# Mutations in a minibinder against endoribonuclease YbeY

The target is endoribonuclease YbeY from Synechococcus sp.

Target sequence: MNPLAAIELDLAYLGPDPLGEDRWVELLSSWLAQLQAELPSPLKADAYSLGLQFCDDAAIAELNGQWRQQPKPTDVLSFAAQEDAPEPLEGLPIELGDIVISIPTAERQAPEHGHSLQQELLFLASHGLLHLLGWDHPDEASLAAMLSRQDALVQGAAAH

Starting binder, our first template: SERKRELLGEAAATREAIMETRRTYAERIKNASGALDRGELAFEKLQKIVLLAERLKELFEQIRQQ

Predicted structure:
Amino acid sequence: MNPLAAIELDLAYLGPDPLGEDRWVELLSSWLAQLQAELPSPLKADAYSLGLQFCDDAAIAELNGQWRQQPKPTDVLSFAAQEDAPEPLEGLPIELGDIVISIPTAERQAPEHGHSLQQELLFLASHGLLHLLGWDHPDEASLAAMLSRQDALVQGAAAH
Amino acid sequence: SERKRELLGEAAATREAIMETRRTYAERIKNASGALDRGELAFEKLQKIVLLAERLKELFEQIRQQ
């Protein structure tokens, strides 16, 4: 694995979910390593920190209502820290932000996407990670590019 | 400069506070009695983290001006 830089990930995991914390550390670290060369300079590092929380519809509806004034369940919320440090902060990982995923919503959406629950969770988490890293999809072209990038990350995880 | 060094120290402490906020709230959320309580705690956690991240961005701008 010498072509990919080793990534240290401080993951604040709050489950439960079908994959579990150890698998998410492995997946997110691998995805960050694959994305590293594409990141803007303030986000290029070998150590990152982020939060990943799984919850039910009521909990995510509370967040969505209070944060976005849409008091209804959603599949994923991303809270990007949007760091743009002018120079490294010694000894601390770069803060990316937080991803929150509703398990029940993922369960309902998975068959609509032709996914197992676990495949759906990979889809939602990779989407959330790209948002934390500054990807956005204001139009159909940028959405297609983002989905293509997600597919590459998720396909790599399946091969291992 | 001493001013820049002080700002860098404050930025590092702010980044560390984000990580500590997640650790502190993880135990409270795990022990919450219901989904609405967990949602309220998750909101409090994220609210604190977002404010800390905004503070961090302010510090980075001040560091740039040094």

Every structure and outcome here is a computational prediction, and nothing said about binding has been measured.

1. We begin with R15F and F43L, and predicted affinity decreases sharply. The binder's R15, on helix 1, forms a salt bridge with target E83 and hydrogen bonds to the loop backbone at L92 and P93. Phenylalanine still lies against that loop but cannot make these bonds. On helix 2, L43 loses the target's Q66 and W67. The whole binder shifts, and we cannot blame either mutation alone.

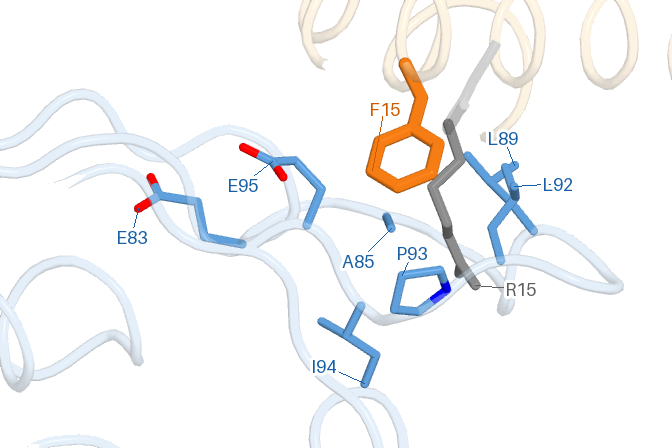
R15F near target E83, L92 and P93, with the old side chain gray, the new one orange and target residues blue. The close-ups each come from a single predicted structure, whose polar contacts are dashed; the discussion ignores those that don't recur across predictions.

2. Pairing A35K with F43L is expected to reduce affinity. The binder's A35 only grazes the target, and lysine finds no lasting partner there. Leucine at 43 again keeps target L63 while giving up Q66 and W67, perhaps because it has less reach than phenylalanine.

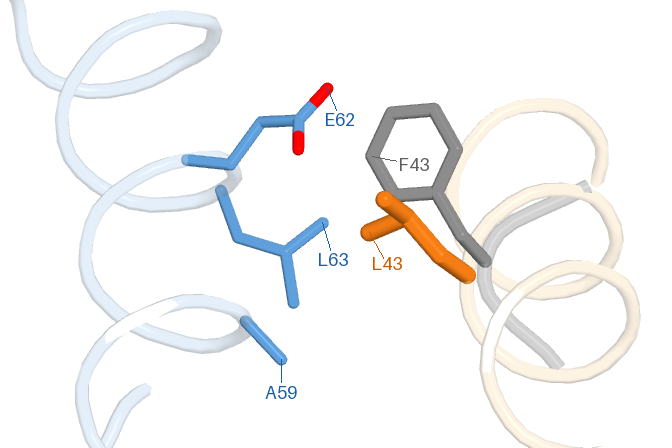
F43L beside target A59, E62 and L63, with the old binder overlaid on the new pose.

3. With F43M alone, predicted affinity is essentially unchanged. Methionine keeps the target's L63 and W67 and trades Q66 for E62, so a flexible hydrophobic chain can apparently stand in for the ring. We keep the template.

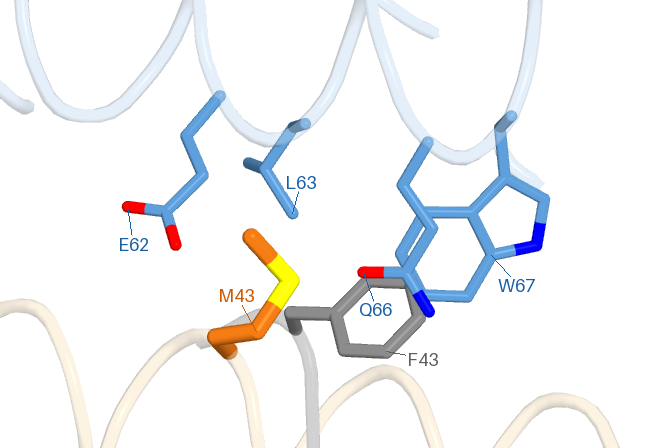
F43M among target E62, L63, Q66 and W67.

4. The variant with M19Q and Q47V is about level with the template. Glutamine at 19 loses target P93 but adds hydrogen bonds to D10, while valine at 47 retains little of the old contact with target W67. Gains and losses may cancel, and neither mutation is carried forward.

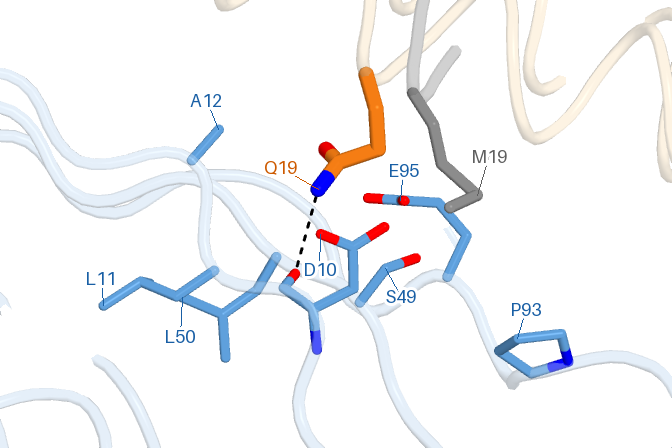
M19Q near target D10, S49 and P93.

5. M19K leaves predicted affinity about where it is. Lysine exchanges methionine's contacts with target D10, S49 and P93 for a salt bridge to D10. The position seems to accept a charged side chain without profiting from it, and the template stands.

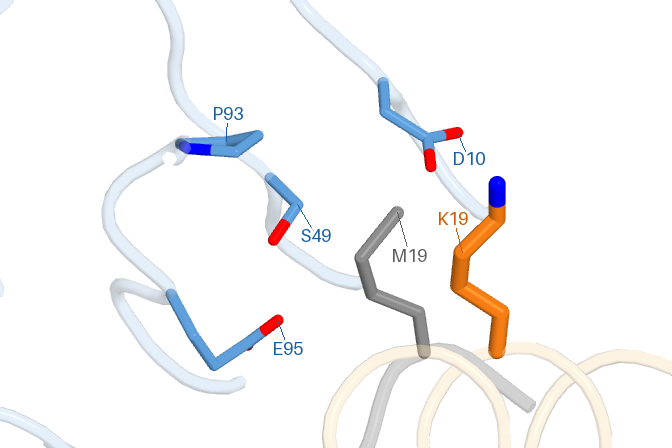
M19K with target D10, S49, P93 and E95.

6. Combine F43M with K45A, and the binder is predicted to bind far more weakly. Alanine removes the hydrogen bond from K45 to target Q53, and M43 now lies against target A59, E62 and L63, away from W67. Since F43M alone is neutral, suspicion falls on K45A or on the combination.

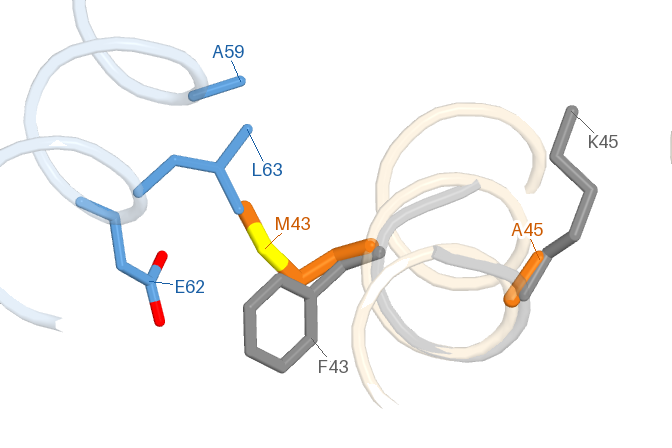
F43M and K45A with target A59, E62 and L63, the old binder overlaid on the new pose.

7. G39K is expected to reduce affinity greatly. The binder's glycine sits just at the surface of the target helix bearing A59, E62 and L63. Lysine gains a salt bridge to target D56, but the binder's distant bridges to target E83 and E87 disappear. A long side chain here may disturb how the binder sits.

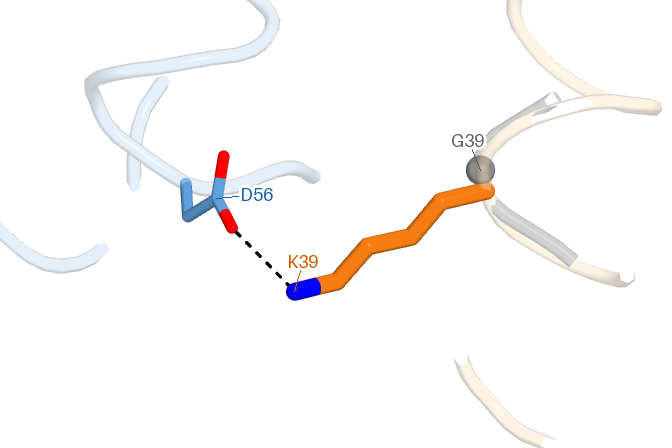
G39K and target D56, with the old binder overlaid on the new pose.

8. M19Q together with F43M is far inferior by the score. Q19 again hydrogen bonds to target D10, while M43 loses target W67. The binder shifts, and its K4 and L8 let go of target E87. Each mutation has appeared in a neutral variant, so tolerated changes need not be tolerated together.

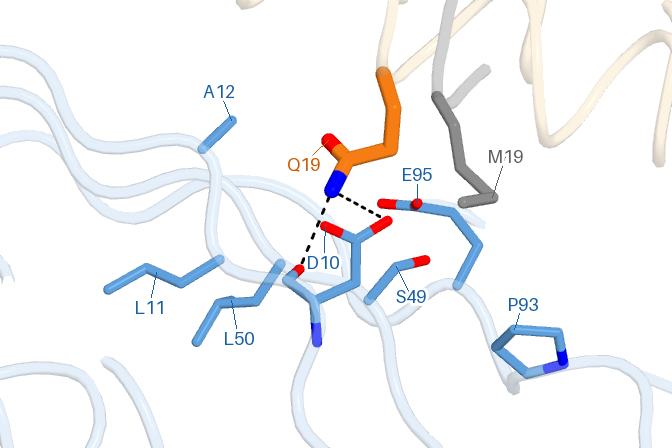
M19Q beside target D10, A12 and S49.

9. With K45H, predicted affinity decreases steeply. Histidine loses the hydrogen bond to target Q53 and only brushes D98, and the binder moves. Taken with variant 6, this suggests that lysine's long reach and terminal amine help position helix 2.

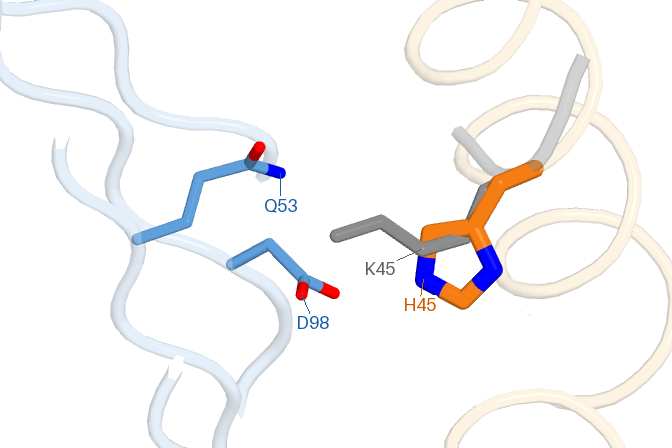
K45H with target Q53 and D98.

10. The variant carrying R15E and V50D is predicted to bind much more weakly. It cannot be placed reliably on the target, so we have only the old contacts to reason from. Glutamate replaces the partner of the acidic target residue E83, and aspartate replaces a hydrophobic neighbor of target W67. Charge repulsion and the cost of burying a charge are both plausible.

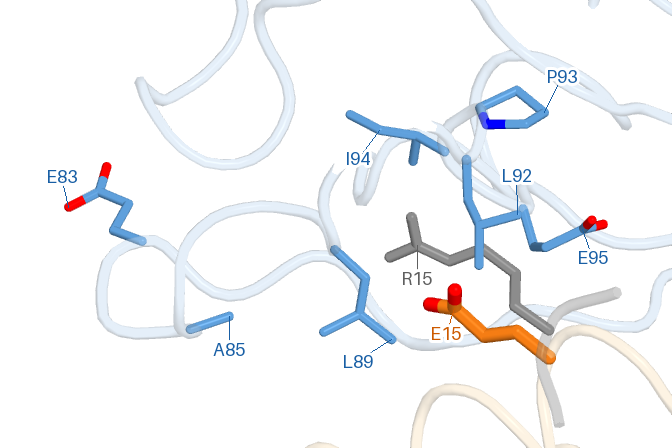
R15E near target E83, L92 and E95.

11. At the same positions we try R15V and V50I, and predicted affinity increases. Valine gives up arginine's salt bridge and backbone hydrogen bonds, resting instead against target L92 and E95. Isoleucine, one carbon larger than the valine it replaces, keeps target W67 and also reaches F79. Better filling of this aromatic patch may explain the gain, although neither mutation is tested alone. This variant becomes the template.

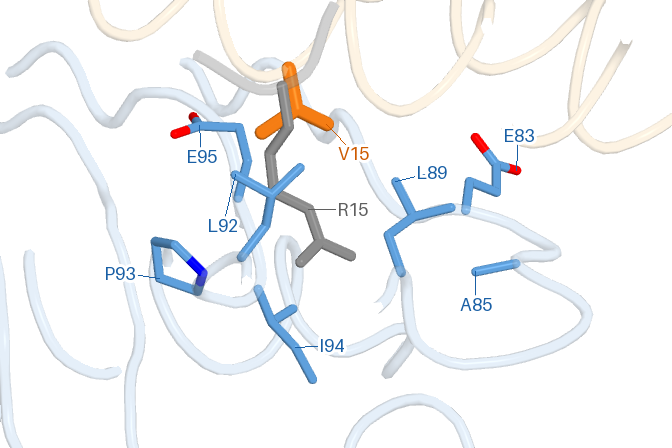
R15V near target E83, L92 and E95.

12. F43V with L46S is slightly inferior by the score. V43 exchanges target L63 for A59. Serine at 46 hydrogen bonds to target Q53 but loses leucine's contacts with D98 and V100. The new bond may partly offset the smaller hydrophobic surface, but we keep neither mutation.

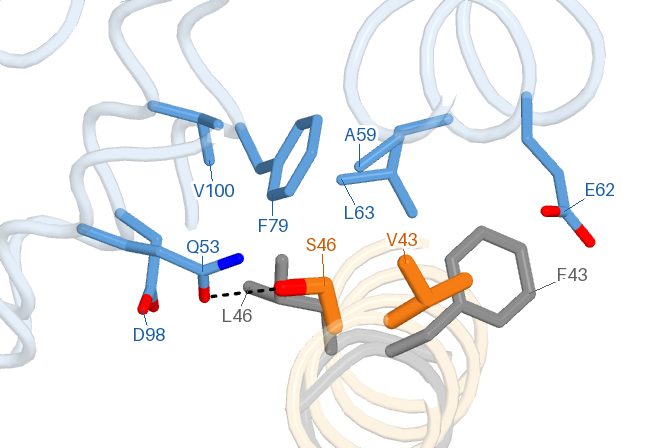
L46S and F43V among target Q53, A59, E62, L63 and V100.

13. E16I and F43M together are expected to enhance affinity slightly. Isoleucine touches target L92 just as glutamate does, and is arguably a better match for that nonpolar side chain. Methionine keeps target E62 and L63 and adds A59. Either could contribute, and both enter the template.

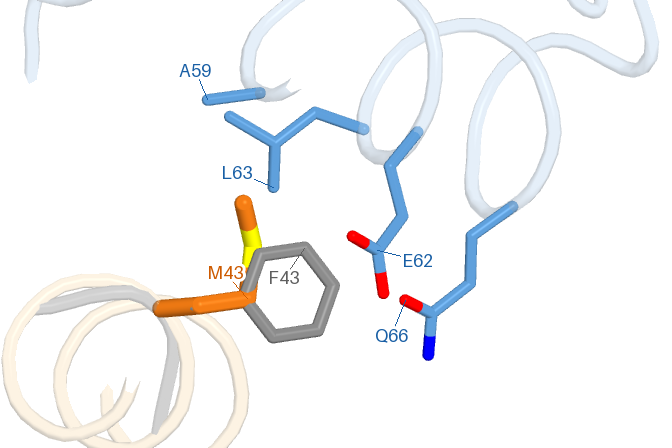
F43M beside target A59, E62, L63 and Q66.

14. With I49K and R64M, predicted affinity decreases sharply, and no dependable binding arrangement emerges. In the template, I49 only skims target D98, and R64 only skims target D84. Such faint contacts do not explain so large a loss.

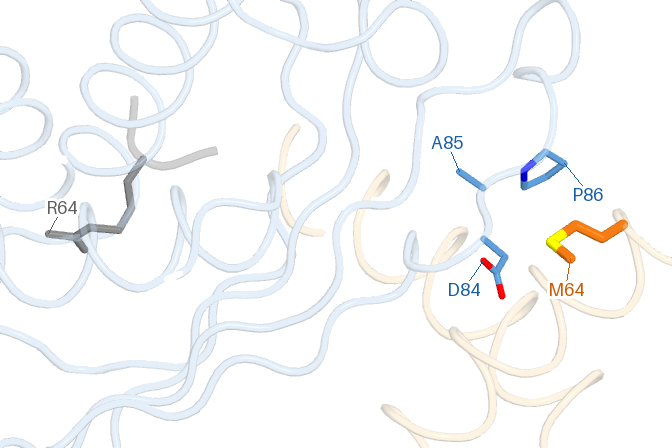
R64M near target D84, A85 and P86, with the old binder overlaid on the new pose.

15. I49K paired with F60S is far inferior by the score, and its placement is again uncertain. The template's F60 lies across the target loop at Q82, A85, P86 and L89, a surface that serine is probably too small to cover. However, this variant shares I49K with the previous one, so the lysine could be responsible too.

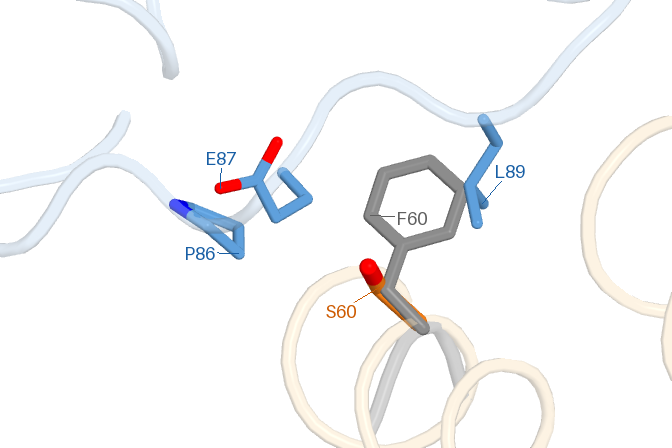
F60S near target P86, E87 and L89, with the old binder overlaid on the new pose.

16. R22N with L56N is expected to reduce affinity severely, leaving no trustworthy model of the complex. The template's R22 forms salt bridges to target E95 and D98 and hydrogen bonds to S49 and the G97 backbone. Short, neutral asparagine is unlikely to sustain that network. Replacing L56, which touches target A81, may add to the cost.

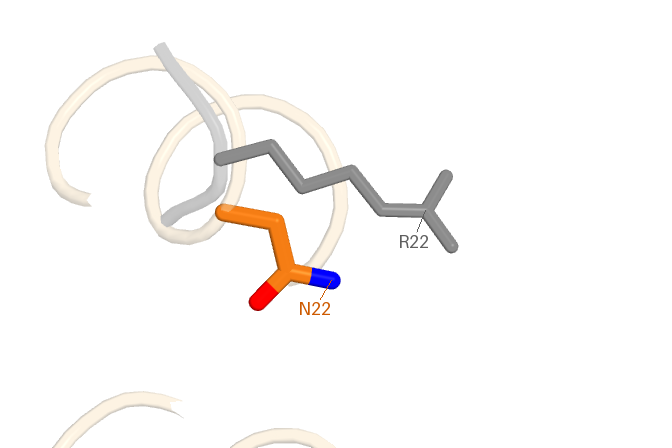
R22N with the old binder overlaid on the new pose and no target residue near enough to draw.

17. With I49A alone, the binder is predicted to bind more tightly. Alanine, like isoleucine, hardly meets target D98, so the local contacts offer no explanation. Elsewhere, binder K57 gains a hydrogen bond to the backbone of target A80 and binder M19 meets target S49, while binder L56 leaves target A81. A smaller side chain may let the helices settle differently. We keep the mutation.

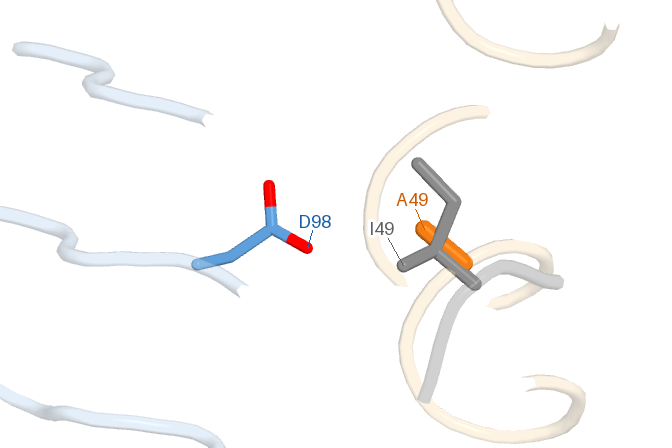
I49A beside target D98.

The best design overall is variant 17, which carries R15V, E16I, F43M, I49A and V50I. Its interface is modelled with confidence, and it is predicted to bind far more tightly than the starting binder.

Final sequence: SERKRELLGEAAATVIAIMETRRTYAERIKNASGALDRGELAMEKLQKAILLAERLKELFEQIRQQ

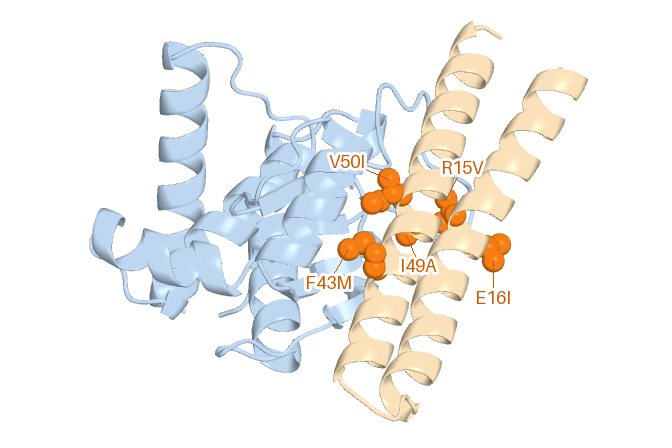
The final complex, with the target pale blue, the binder pale orange and side chains that differ from the start as orange spheres.

So what does this target want from a binder? On helix 1, the predictions favor keeping arginine at 22 against the target's acidic E95 and D98, with aliphatic residues at 15 and 16 beside target L92. On helix 2, they favor lysine at 45 for target Q53 and a run of hydrophobic side chains: methionine at 43 against target L63, leucine at 46 against V100, isoleucine at 50 against W67 and F79, and phenylalanine at 60 across the loop around P86. Small residues suit binder positions 39 and 49. Many of these preferences come from paired mutations, so their individual weights remain uncertain.

The predictions disfavor lysine at 39, histidine at 45, and the variants that put acids at 15 and 50, put lysine at 49, or shorten R22, K45 or F60. They also suggest judging each mutation across the whole interface, because a new salt bridge or hydrogen bond can come with losses far from the mutated residue.